Target, a TnsD family Tn7-like transposition protein from Enterobacteriaceae: SLPTKINIFTELLIKSMAVRGFSLASIAEKNSLSEGAVSSVISSCYGLCSWRKKCKKDSLRRRHKQKILRFIHNQSVSITRKLVKESCYASFYWLNKHECDWLNSCLPKTIRCYKNKRVDWSERDIISSSLINDVLSQGQYSMSLTSLDALLGGHGWLLKYRDKLPMTMILLRKMELIK

Starting antibody Fv, heavy and light variable domains: VH: EVQLVQSGAEVKKPGASVKVSCKASGYNFFIFGHYWVRQAPGQGLEWIGEINLFFGVINFNEKFKSRATLTVDTSTSTAYLELSSLRSEDTAVYYCARNGRYSYWGQGTLVTVSS VL: DIQMTQSPSSLSASVGDRVTITCKASQNVNKYFAWFQQKPGKAPKGLIYSADKLESGVPSRFSGSGSGTDFTLTISSLQPEDFATYYCQQSDGGLSTFGQGTKVEIK

Computed backbone of the complex, before any changes:
């Protein structure tokens, strides 16, 4: 039931603002109450908490979609997923979480421009050493360096990037393929 | 099963651009290099370039470097070749291929450039 | 830039013949070298990778040899299905070049 110290008119104002999707902080400030007191009033009313969250989410969804669409319209050509992400950070992240299919439908399919990211060489080292260990576990000890490079689509790149691949290099030395 | 499926034939006018897609399935798209080769009617194979996500490398045949763009969409495992400022001598079948111990090739995409 | 010179440009042979195709790189490509077969109207098919490793499903009559600049594809006993055009490819350092091709025809 309701807190005993809140009068009916204050309670109705709290509920009215909640129906319209106002935040707990805004409702608390307007009514000179704690957020806890406001939350208690809202929770005492069947379905109101869920309704307020829905209205807030609908408003955010509309605003974020509008920001993305305005940005795309103003760019006219050469839209990339990276450009949208960098220019509309909050809207991109929110829509990716809650409206992923819509976001993907309005953006170009060309994503993950390779030049934008540093290679995670620690991850690559783990993967390359694991693949080579799998070859050894299958008894393929006569693999050449070029054949091992080929497991990763390399063109001499295991050695070119050796300073980035210490675990892999240790393994290649054990196989006597490098010094 | 490893498959590379390319987009359909294109007819373009000189000066236009074309973007050929190559959808991969049956393997970890991230690990291997994907490269593009073209073959003009009655001619041999001509390497265009390669994108390799694992090592973070994009390489081009110098002949195409100013006009070719290689991109990928890792969410759909699709590689793209875009060739701009097309000329009649760009008329060819364009192939995508994956490298590795075993090579896999797409079925080819005929691009015809005519006035 | 690495040039690939493939010899011969064409040859005529009979079923059962031993066929040898050579490819010369203008500089050392180590073993970053491959051989491909192409039949009319079809995409190329890989035969040999790393200069001398047979791809899965390729008949054992095909073999590759060489390292550095001089490479050889050998078909020990030519079969009717082997009449095709053959291409060499170097890919050292990630800048690739194909040879001009060798057409193997029925004699």
């Amino acid at each position: 039931s309701l807190p005993t110290k809140i009068n009916i008119f204050t309670e109705l104002l709290i509920k009215s603002m909640a129906v319209r999707g106002f935040s707990l902080a805004s409702i608390a400030e307007k009514n000179s109450l704690s957020e806890g007191a406001v939350s208690s009033v809202i929770s005492s009313c069947y379905g109101l908490c869920s309704w307020r969250k829905k209205c807030k989410k609908d408003s955010l969804r509309r605003r974020h979609k509008q920001k993305i669409l305005r940005f795309i319209h103003n760019q006219s050509v050469s839209i990339t997923r990276k450009l949208v992400k960098e220019s509309c950070y909050a809207s991109f992240y929110w829509l990716n979480k809650h409206e992923c299919d819509w976001l993907n439908s309005c953006l170009p399919k060309t994503i993950r421009c390779y030049k934008n990211k540093r290679v995670d060489w620690s991850e690559r080292d783990i993967i390359s050493s694991s693949l080579i260990n799998d070859v050894l576990s299958q008894g393929q000890y006569s693999m050449s360096l070029t054949s091992l490079d080929a497991l990763l689509g390399g063109h001499g790149w295991l050695l070119k990037y050796r300073d980035k691949l210490p675990m892999t290099m240790i393994l290649l030395r054990k196989m006597e393929l490098i010094k | 099963e490893v498959q590379l499926v390319q987009s359909g034939a294109e007819v373009k006018k000189p000066g236009a651009s074309v973007k050929v897609s190559c959808k991969a399935s049956g393997y970890n798209f991230f690990i291997f290099g994907h490269y593009w080769v073209r073959q003009a009617p009655g001619q041999g194979l001509e390497w265009i370039g390669e994108i390799n996500l694992f090592f973070g490398v994009i390489n081009f045949n110098e002949k195409f470097k100013s006009r070719a763009t290689l991109t990928v969409d890792t969410s759909t495992s699709t590689a793209y070749l875009e060739l701009s400022s097309l000329r009649s001598e760009d008329t060819a079948v364009y192939y995508c291929a994956r490298n590795g111990r075993y090579s896999y090739w797409g079925q080819g995409t005929l691009v015809t450039v005519s006035s | 830039d690495i040039q690939m010179t493939q010899s011969p440009s064409s040859l005529s042979a009979s079923v059962g013949d031993r066929v040898t195709i050579t490819c010369k790189a203008s500089q050392n490509v180590n073993k970053y070298f491959a051989w491909f077969q192409q039949k009319p109207g079809k995409a190329p098919k890989g035969l040999i990778y790393s200069a001398d490793k047979l791809e899965s499903g390729v008949p054992s009559r095909f073999s590759g040899s060489g390292s550095g600049t001089d490479f050889t594809l050998t078909i020990s006993s030519l079969q009717p299905e082997d009449f095709a055009t053959y291409y060499c490819q170097q890919s050292d350092g990630g800048l690739s070049t194909f040879g001009q091709g060798t057409k193997v025809e029925i004699k």

The site was a largely helical patch with a loop running through the target's Gly153, Gly154 and His155. Heavy CDR2 lay against the target's Trp121, Arg124, Ile127, Leu152, Trp157 and Tyr161, while both antibody chains hydrogen-bonded to His155. Residues are numbered sequentially along each chain, not by an antibody scheme. Nothing here was measured: every structure and every effect on binding is a computed prediction.

## Candidate 1: heavy Val57

Leucine in place of heavy Val57 was predicted to weaken binding sharply. Valine had rested against the target's Trp157, and the variant could not be placed reliably on the target. Leucine is just as hydrophobic but reaches farther, so space beside that ring may be limited.

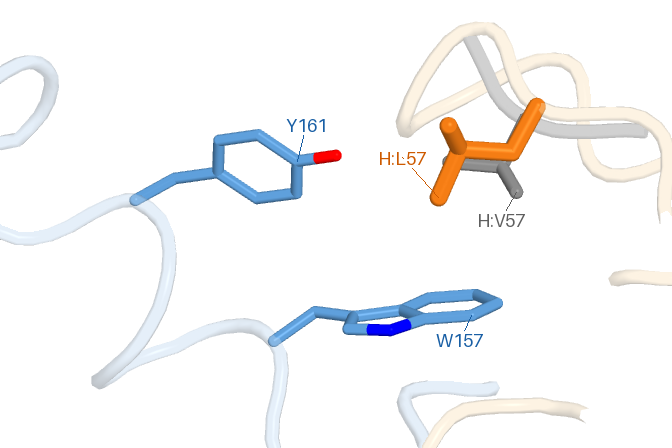
Leucine in place of heavy Val57 near the target's Trp157 and Tyr161, with the old side chain gray, the new one orange and target residues blue. Only one of the repeated predictions is pictured each time, with dashes for its possible hydrogen bonds; the text goes by what most predictions agree on, which may be fewer bonds.

## Candidate 2: heavy Phe30

Methionine in place of heavy Phe30 was expected to leave the antibody better able to bind. Phenylalanine had packed against the target's Arg124, which the flexible methionine only grazed, so the contacts do not explain the gain. This became the best design so far, and Met30 was carried forward.

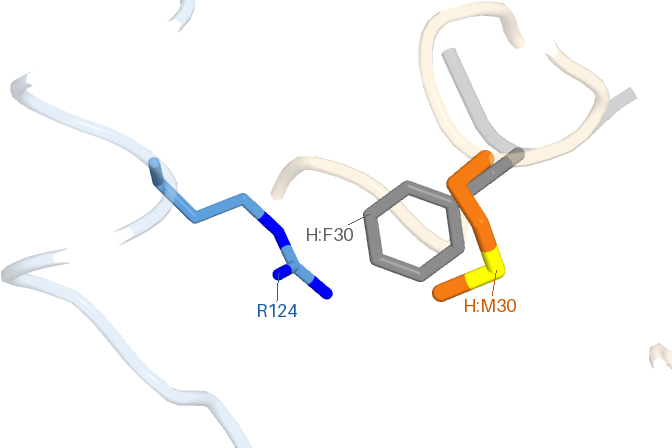
Methionine in place of heavy Phe30, with the target's Arg124.

## Candidate 3: heavy Asn99 and Arg101

In the calculations, aspartate in place of heavy Asn99 with isoleucine in place of heavy Arg101 weakened binding. Aspartate kept the hydrogen bond to the target's His155 but, lacking asparagine's amide donor, made none to the Gly153 backbone. Isoleucine touched the target's Ala150 as well as Leu151, arginine's former partner. Elsewhere, heavy Ile58 met the target's Tyr114, and heavy Glu50 stopped packing against His155. Neither substitution can be blamed alone, and neither was kept.

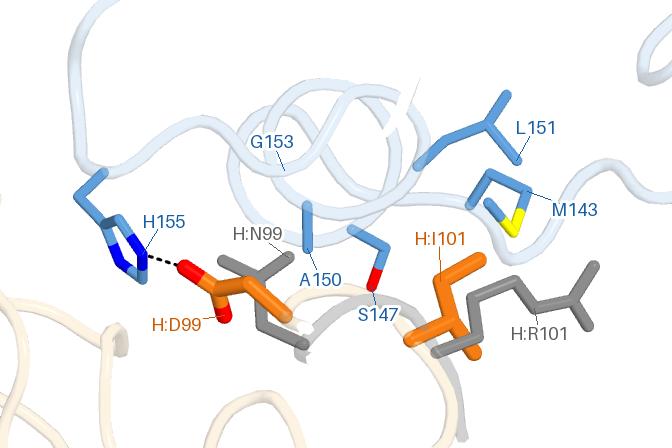
Aspartate and isoleucine in place of heavy Asn99 and Arg101, with the target's Ala150, Leu151, Gly153 and His155.

## Candidate 4: heavy Phe54 and light Lys31

With aspartate in place of heavy Phe54 and leucine in place of light Lys31, the modelled binder ended up much weaker than the best design so far, with no dependable binding geometry. Phe54 had covered the target's Arg124, Ile127, Ser128 and Leu152, and Lys31 had leaned on Thr146. A charge beside Ile127 and Leu152 was plausibly costly, though the two effects were not separated.

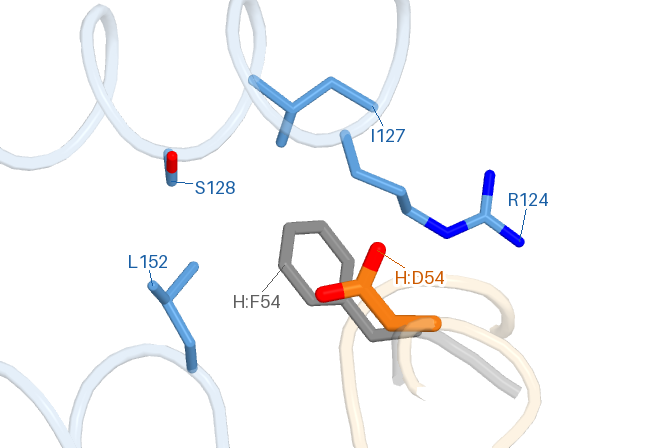
Aspartate in place of heavy Phe54, with the target's Arg124, Ile127, Ser128 and Leu152.

## Candidate 5: heavy Asn52 and light Ser91

Histidine in place of heavy Asn52, together with valine in place of light Ser91, greatly lowered predicted affinity. Asn52 had hydrogen-bonded to the target's Gly153 backbone and touched Trp157, while Ser91 had bonded to His155 through both backbone and side chain. No trustworthy complex emerged. Histidine adds bulk and valine has no hydroxyl, so either could have upset the hold on this loop.

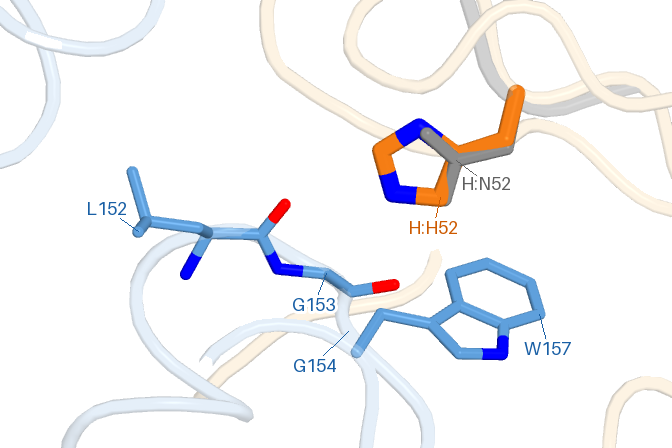
Histidine in place of heavy Asn52, with the target's Leu152, Gly153, Gly154 and Trp157.

## Candidate 6: light Tyr32

Leucine in place of light Tyr32 was expected to leave the antibody less able to bind. Tyrosine had spanned the target's Thr146, Asp149, His155 and Gly156, hydrogen-bonding to Asp149 and the Gly156 backbone. Leucine kept only the packing against His155. A new backbone bond from heavy Arg101 to the target's Ala150 apparently could not make up for the missing ring and hydroxyl.

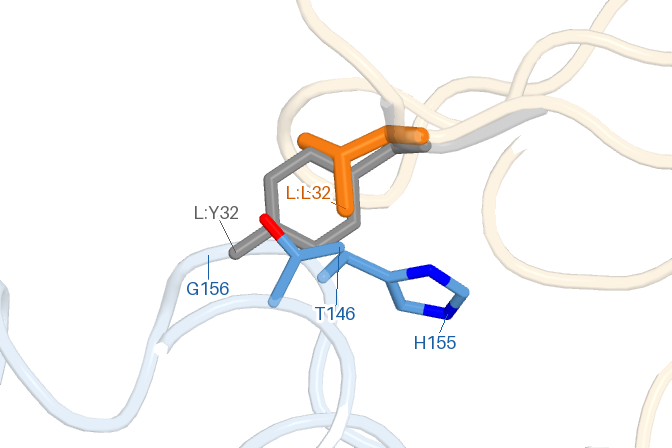
Leucine in place of light Tyr32, with the target's Thr146, His155 and Gly156.

## Candidate 7: heavy Phe54 and light Gly93

Leucine in place of both heavy Phe54 and light Gly93 was computed to weaken binding severely, leaving the complex uncertain. Leucine offers less surface than phenylalanine to the patch around the target's Ile127. Gly93 had made a backbone-to-backbone hydrogen bond with the target's His155, which a side chain might obstruct. Either change could be responsible.

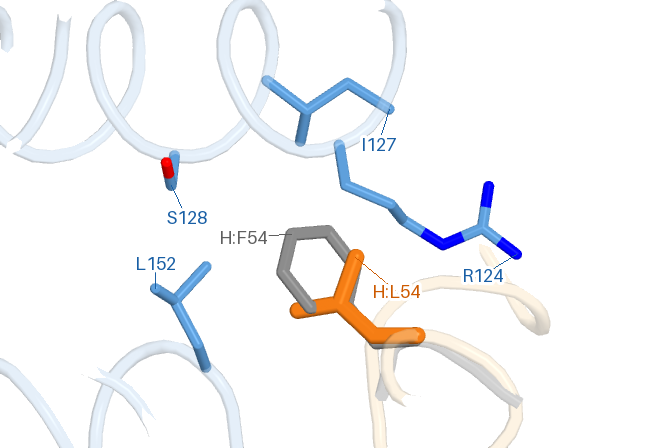
Leucine in place of heavy Phe54, with the target's Arg124, Ile127, Ser128 and Leu152.

## Candidate 8: heavy Asn99

With serine in place of heavy Asn99, the modelled antibody bound about as well as the best design so far. The shorter serine only brushed the target's Gly153 and His155, giving up both hydrogen bonds, while heavy Arg101 gained a backbone bond to Ala150. Asparagine's bonds therefore looked dispensable, although Asn99 stayed.

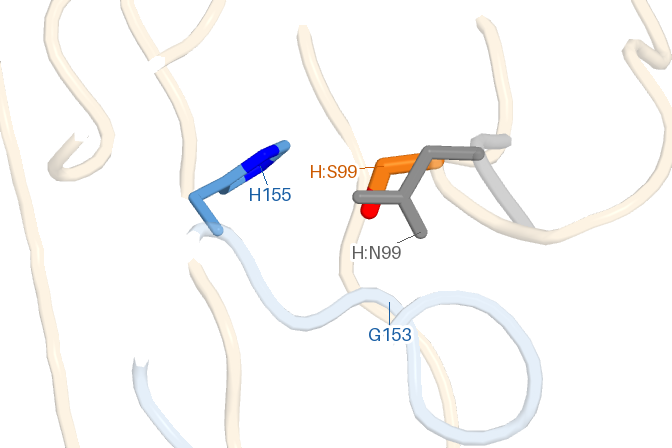
Serine in place of heavy Asn99, with the target's Gly153 and His155.

## Candidate 9: heavy Asn99 and light Ser50

Tyrosine in place of heavy Asn99, plus phenylalanine in place of light Ser50, cut predicted affinity steeply and gave no credible placement. Asn99 had sat against the target's loop, and Ser50 had skimmed Thr146, Ser147 and Ala150. Since serine was tolerated at heavy 99, crowding by one or both rings seems likelier than lost hydrogen bonds.

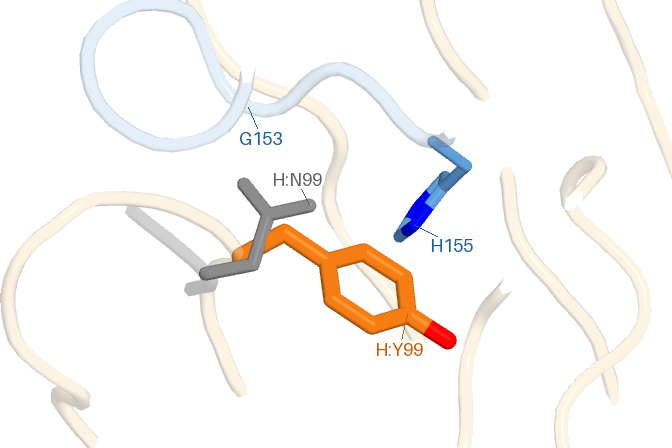
Tyrosine in place of heavy Asn99, with the target's Gly153 and His155.

## Candidate 10: light Tyr49

Phenylalanine in place of light Tyr49 was expected to leave the antibody about equally able to bind. Either ring at this framework position made only glancing contact with the target's Ser147 and Ala150, suggesting that the hydroxyl contributed little. Tyr49 was retained.

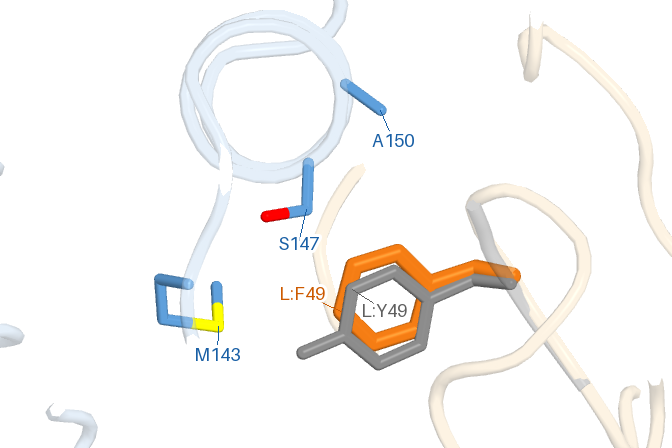
Phenylalanine in place of light Tyr49, with the target's Met143, Ser147 and Ala150.

## Candidate 11: heavy Phe54

Serine in place of heavy Phe54 was predicted to weaken binding drastically, and no reliable complex formed in the model. This time the position changed alone. Its hydrogen bond to the target's Arg124 came from the backbone, which serine shares, so the ring's coverage of Arg124, Ile127 and Leu152 was probably what mattered. That also fits the pairs containing aspartate or leucine here.

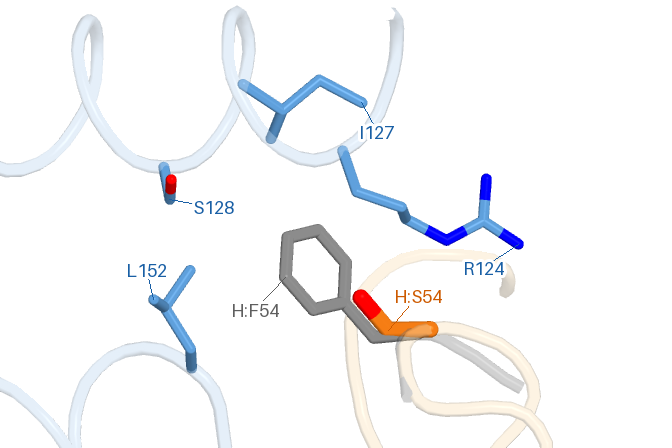
Serine in place of heavy Phe54, with the target's Arg124, Ile127, Ser128 and Leu152.

## Candidate 12: light Ser91

Threonine in place of light Ser91 yielded a weaker binder in the model, and was not kept. It preserved both hydrogen bonds and the packing with the target's His155, so the contacts offer no explanation. The extra methyl may fit poorly, as might the similarly branched valine tried earlier.

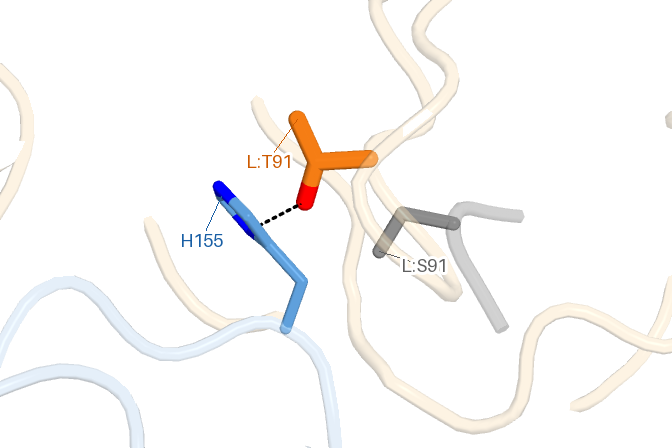
Threonine in place of light Ser91, with the target's His155.

## Candidate 13: heavy Leu53

Phenylalanine in place of heavy Leu53 markedly reduced predicted affinity, leaving the antibody's position unresolved. Leucine had engaged the target's Arg124 only through a backbone hydrogen bond. The larger ring may have disturbed the CDR2 shape that presents heavy Phe54 and Phe55.

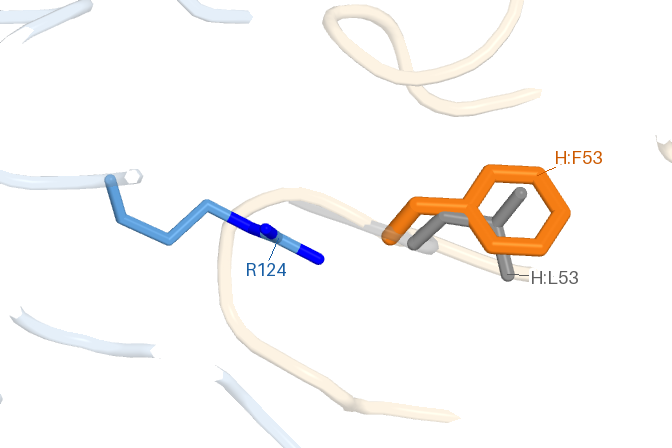
Phenylalanine in place of heavy Leu53, with the target's Arg124.

## Candidate 14: heavy Phe55 and light Gly93

Leucine in place of heavy Phe55, with alanine in place of light Gly93, was expected to leave the antibody far less able to bind. Phe55 had nestled among the target's Trp121, Leu152, Gly154, Trp157, Leu158 and Tyr161, but the variant found no convincing fit. Leucine may underfill that aromatic pocket, or alanine may disturb the backbone bond from position 93 to His155.

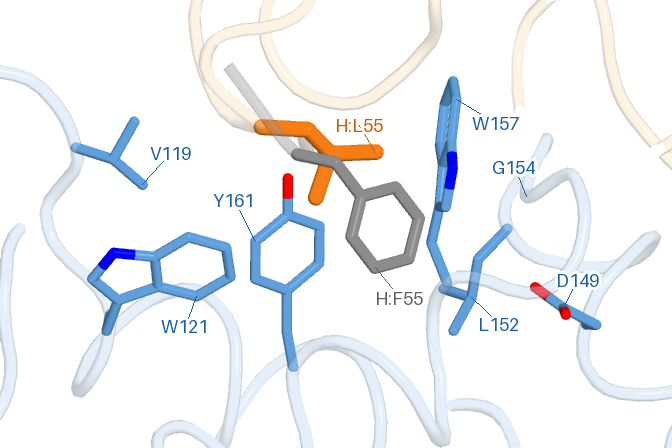
Leucine in place of heavy Phe55, with target residues including Trp121, Leu152, Trp157 and Tyr161.

## Candidate 15: heavy Ile31 and Gly56

In the calculations, valine in place of heavy Ile31 and tyrosine in place of heavy Gly56 weakened binding greatly, with no well-defined complex. Ile31 had packed against the target's Ile127, Leu131 and Leu152, while Gly56 lay just within reach of Val119. Valine could have thinned that hydrophobic contact, or tyrosine strained the CDR2 turn.

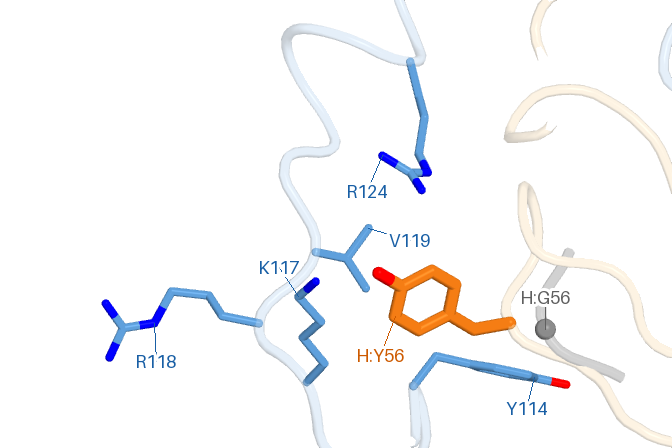
Tyrosine in place of heavy Gly56, with the target's Tyr114, Lys117, Arg118, Val119 and Arg124.

## Candidate 16: light Ser50 and Asp92

With proline in place of light Ser50 and asparagine in place of light Asp92, the modelled antibody ended up a stronger binder. Proline packed against the target's Thr146, which serine had only skimmed. Asparagine removed a charge but, like aspartate, scarcely reached His155. The antibody also shifted: heavy Arg101 gained a backbone bond to the target's Ala150, and light Ser91 stopped packing against His155 while keeping its hydrogen bonds. Both substitutions were kept, and neither can take sole credit.

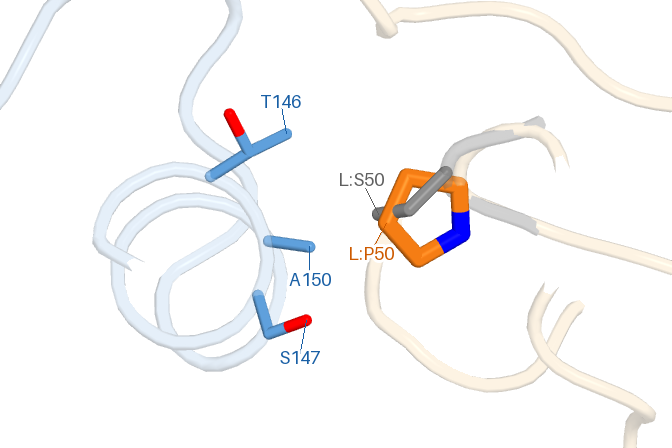
Proline in place of light Ser50, with the target's Thr146, Ser147 and Ala150.

## The resulting design

The best design overall carried heavy Met30, light Pro50 and light Asn92. It was predicted to bind far better than the starting antibody, with moderate confidence in the modelled interface.

Final sequence: VH: EVQLVQSGAEVKKPGASVKVSCKASGYNFMIFGHYWVRQAPGQGLEWIGEINLFFGVINFNEKFKSRATLTVDTSTSTAYLELSSLRSEDTAVYYCARNGRYSYWGQGTLVTVSS VL: DIQMTQSPSSLSASVGDRVTITCKASQNVNKYFAWFQQKPGKAPKGLIYPADKLESGVPSRFSGSGSGTDFTLTISSLQPEDFATYYCQQSNGGLSTFGQGTKVEIK

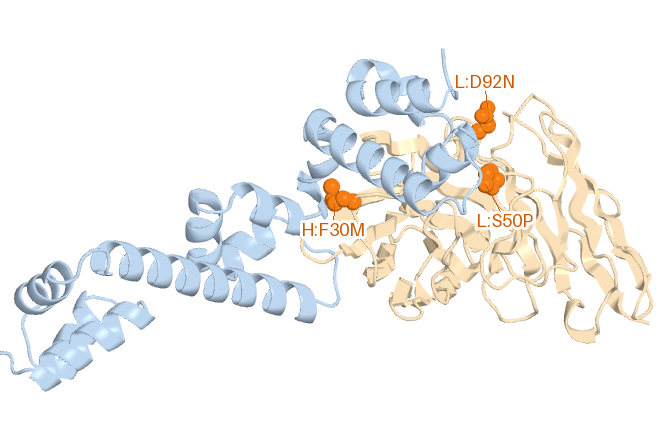
The whole final complex, with the target pale blue, the antibody pale orange and side chains that differ from the start as orange spheres.

## What this target wants

The predictions favor an aromatic ring at heavy 54, covering the target's Arg124, Ile127 and Leu152. They also favor keeping heavy Phe55 in the pocket by Trp121 and Trp157, and heavy Ile31 against Leu152, though both were changed only in pairs.

Around the target's His155 loop, they favor precisely sized polar partners: light Tyr32 with its ring and hydroxyl, and unbranched light Ser91. Heavy Glu50, heavy Asn52 and light Gly93 also hydrogen-bonded to this loop, but were never tested alone.

The modelled gains came at the edges, from heavy Met30 and the pairing of light Pro50 with Asn92. Heavy 99 accepted serine, and light 49 phenylalanine. The predictions argue against shrinking heavy Phe54 or light Tyr32, and against enlarging heavy Leu53, heavy Val57 or light Ser91, where even one extra carbon could cost predicted affinity.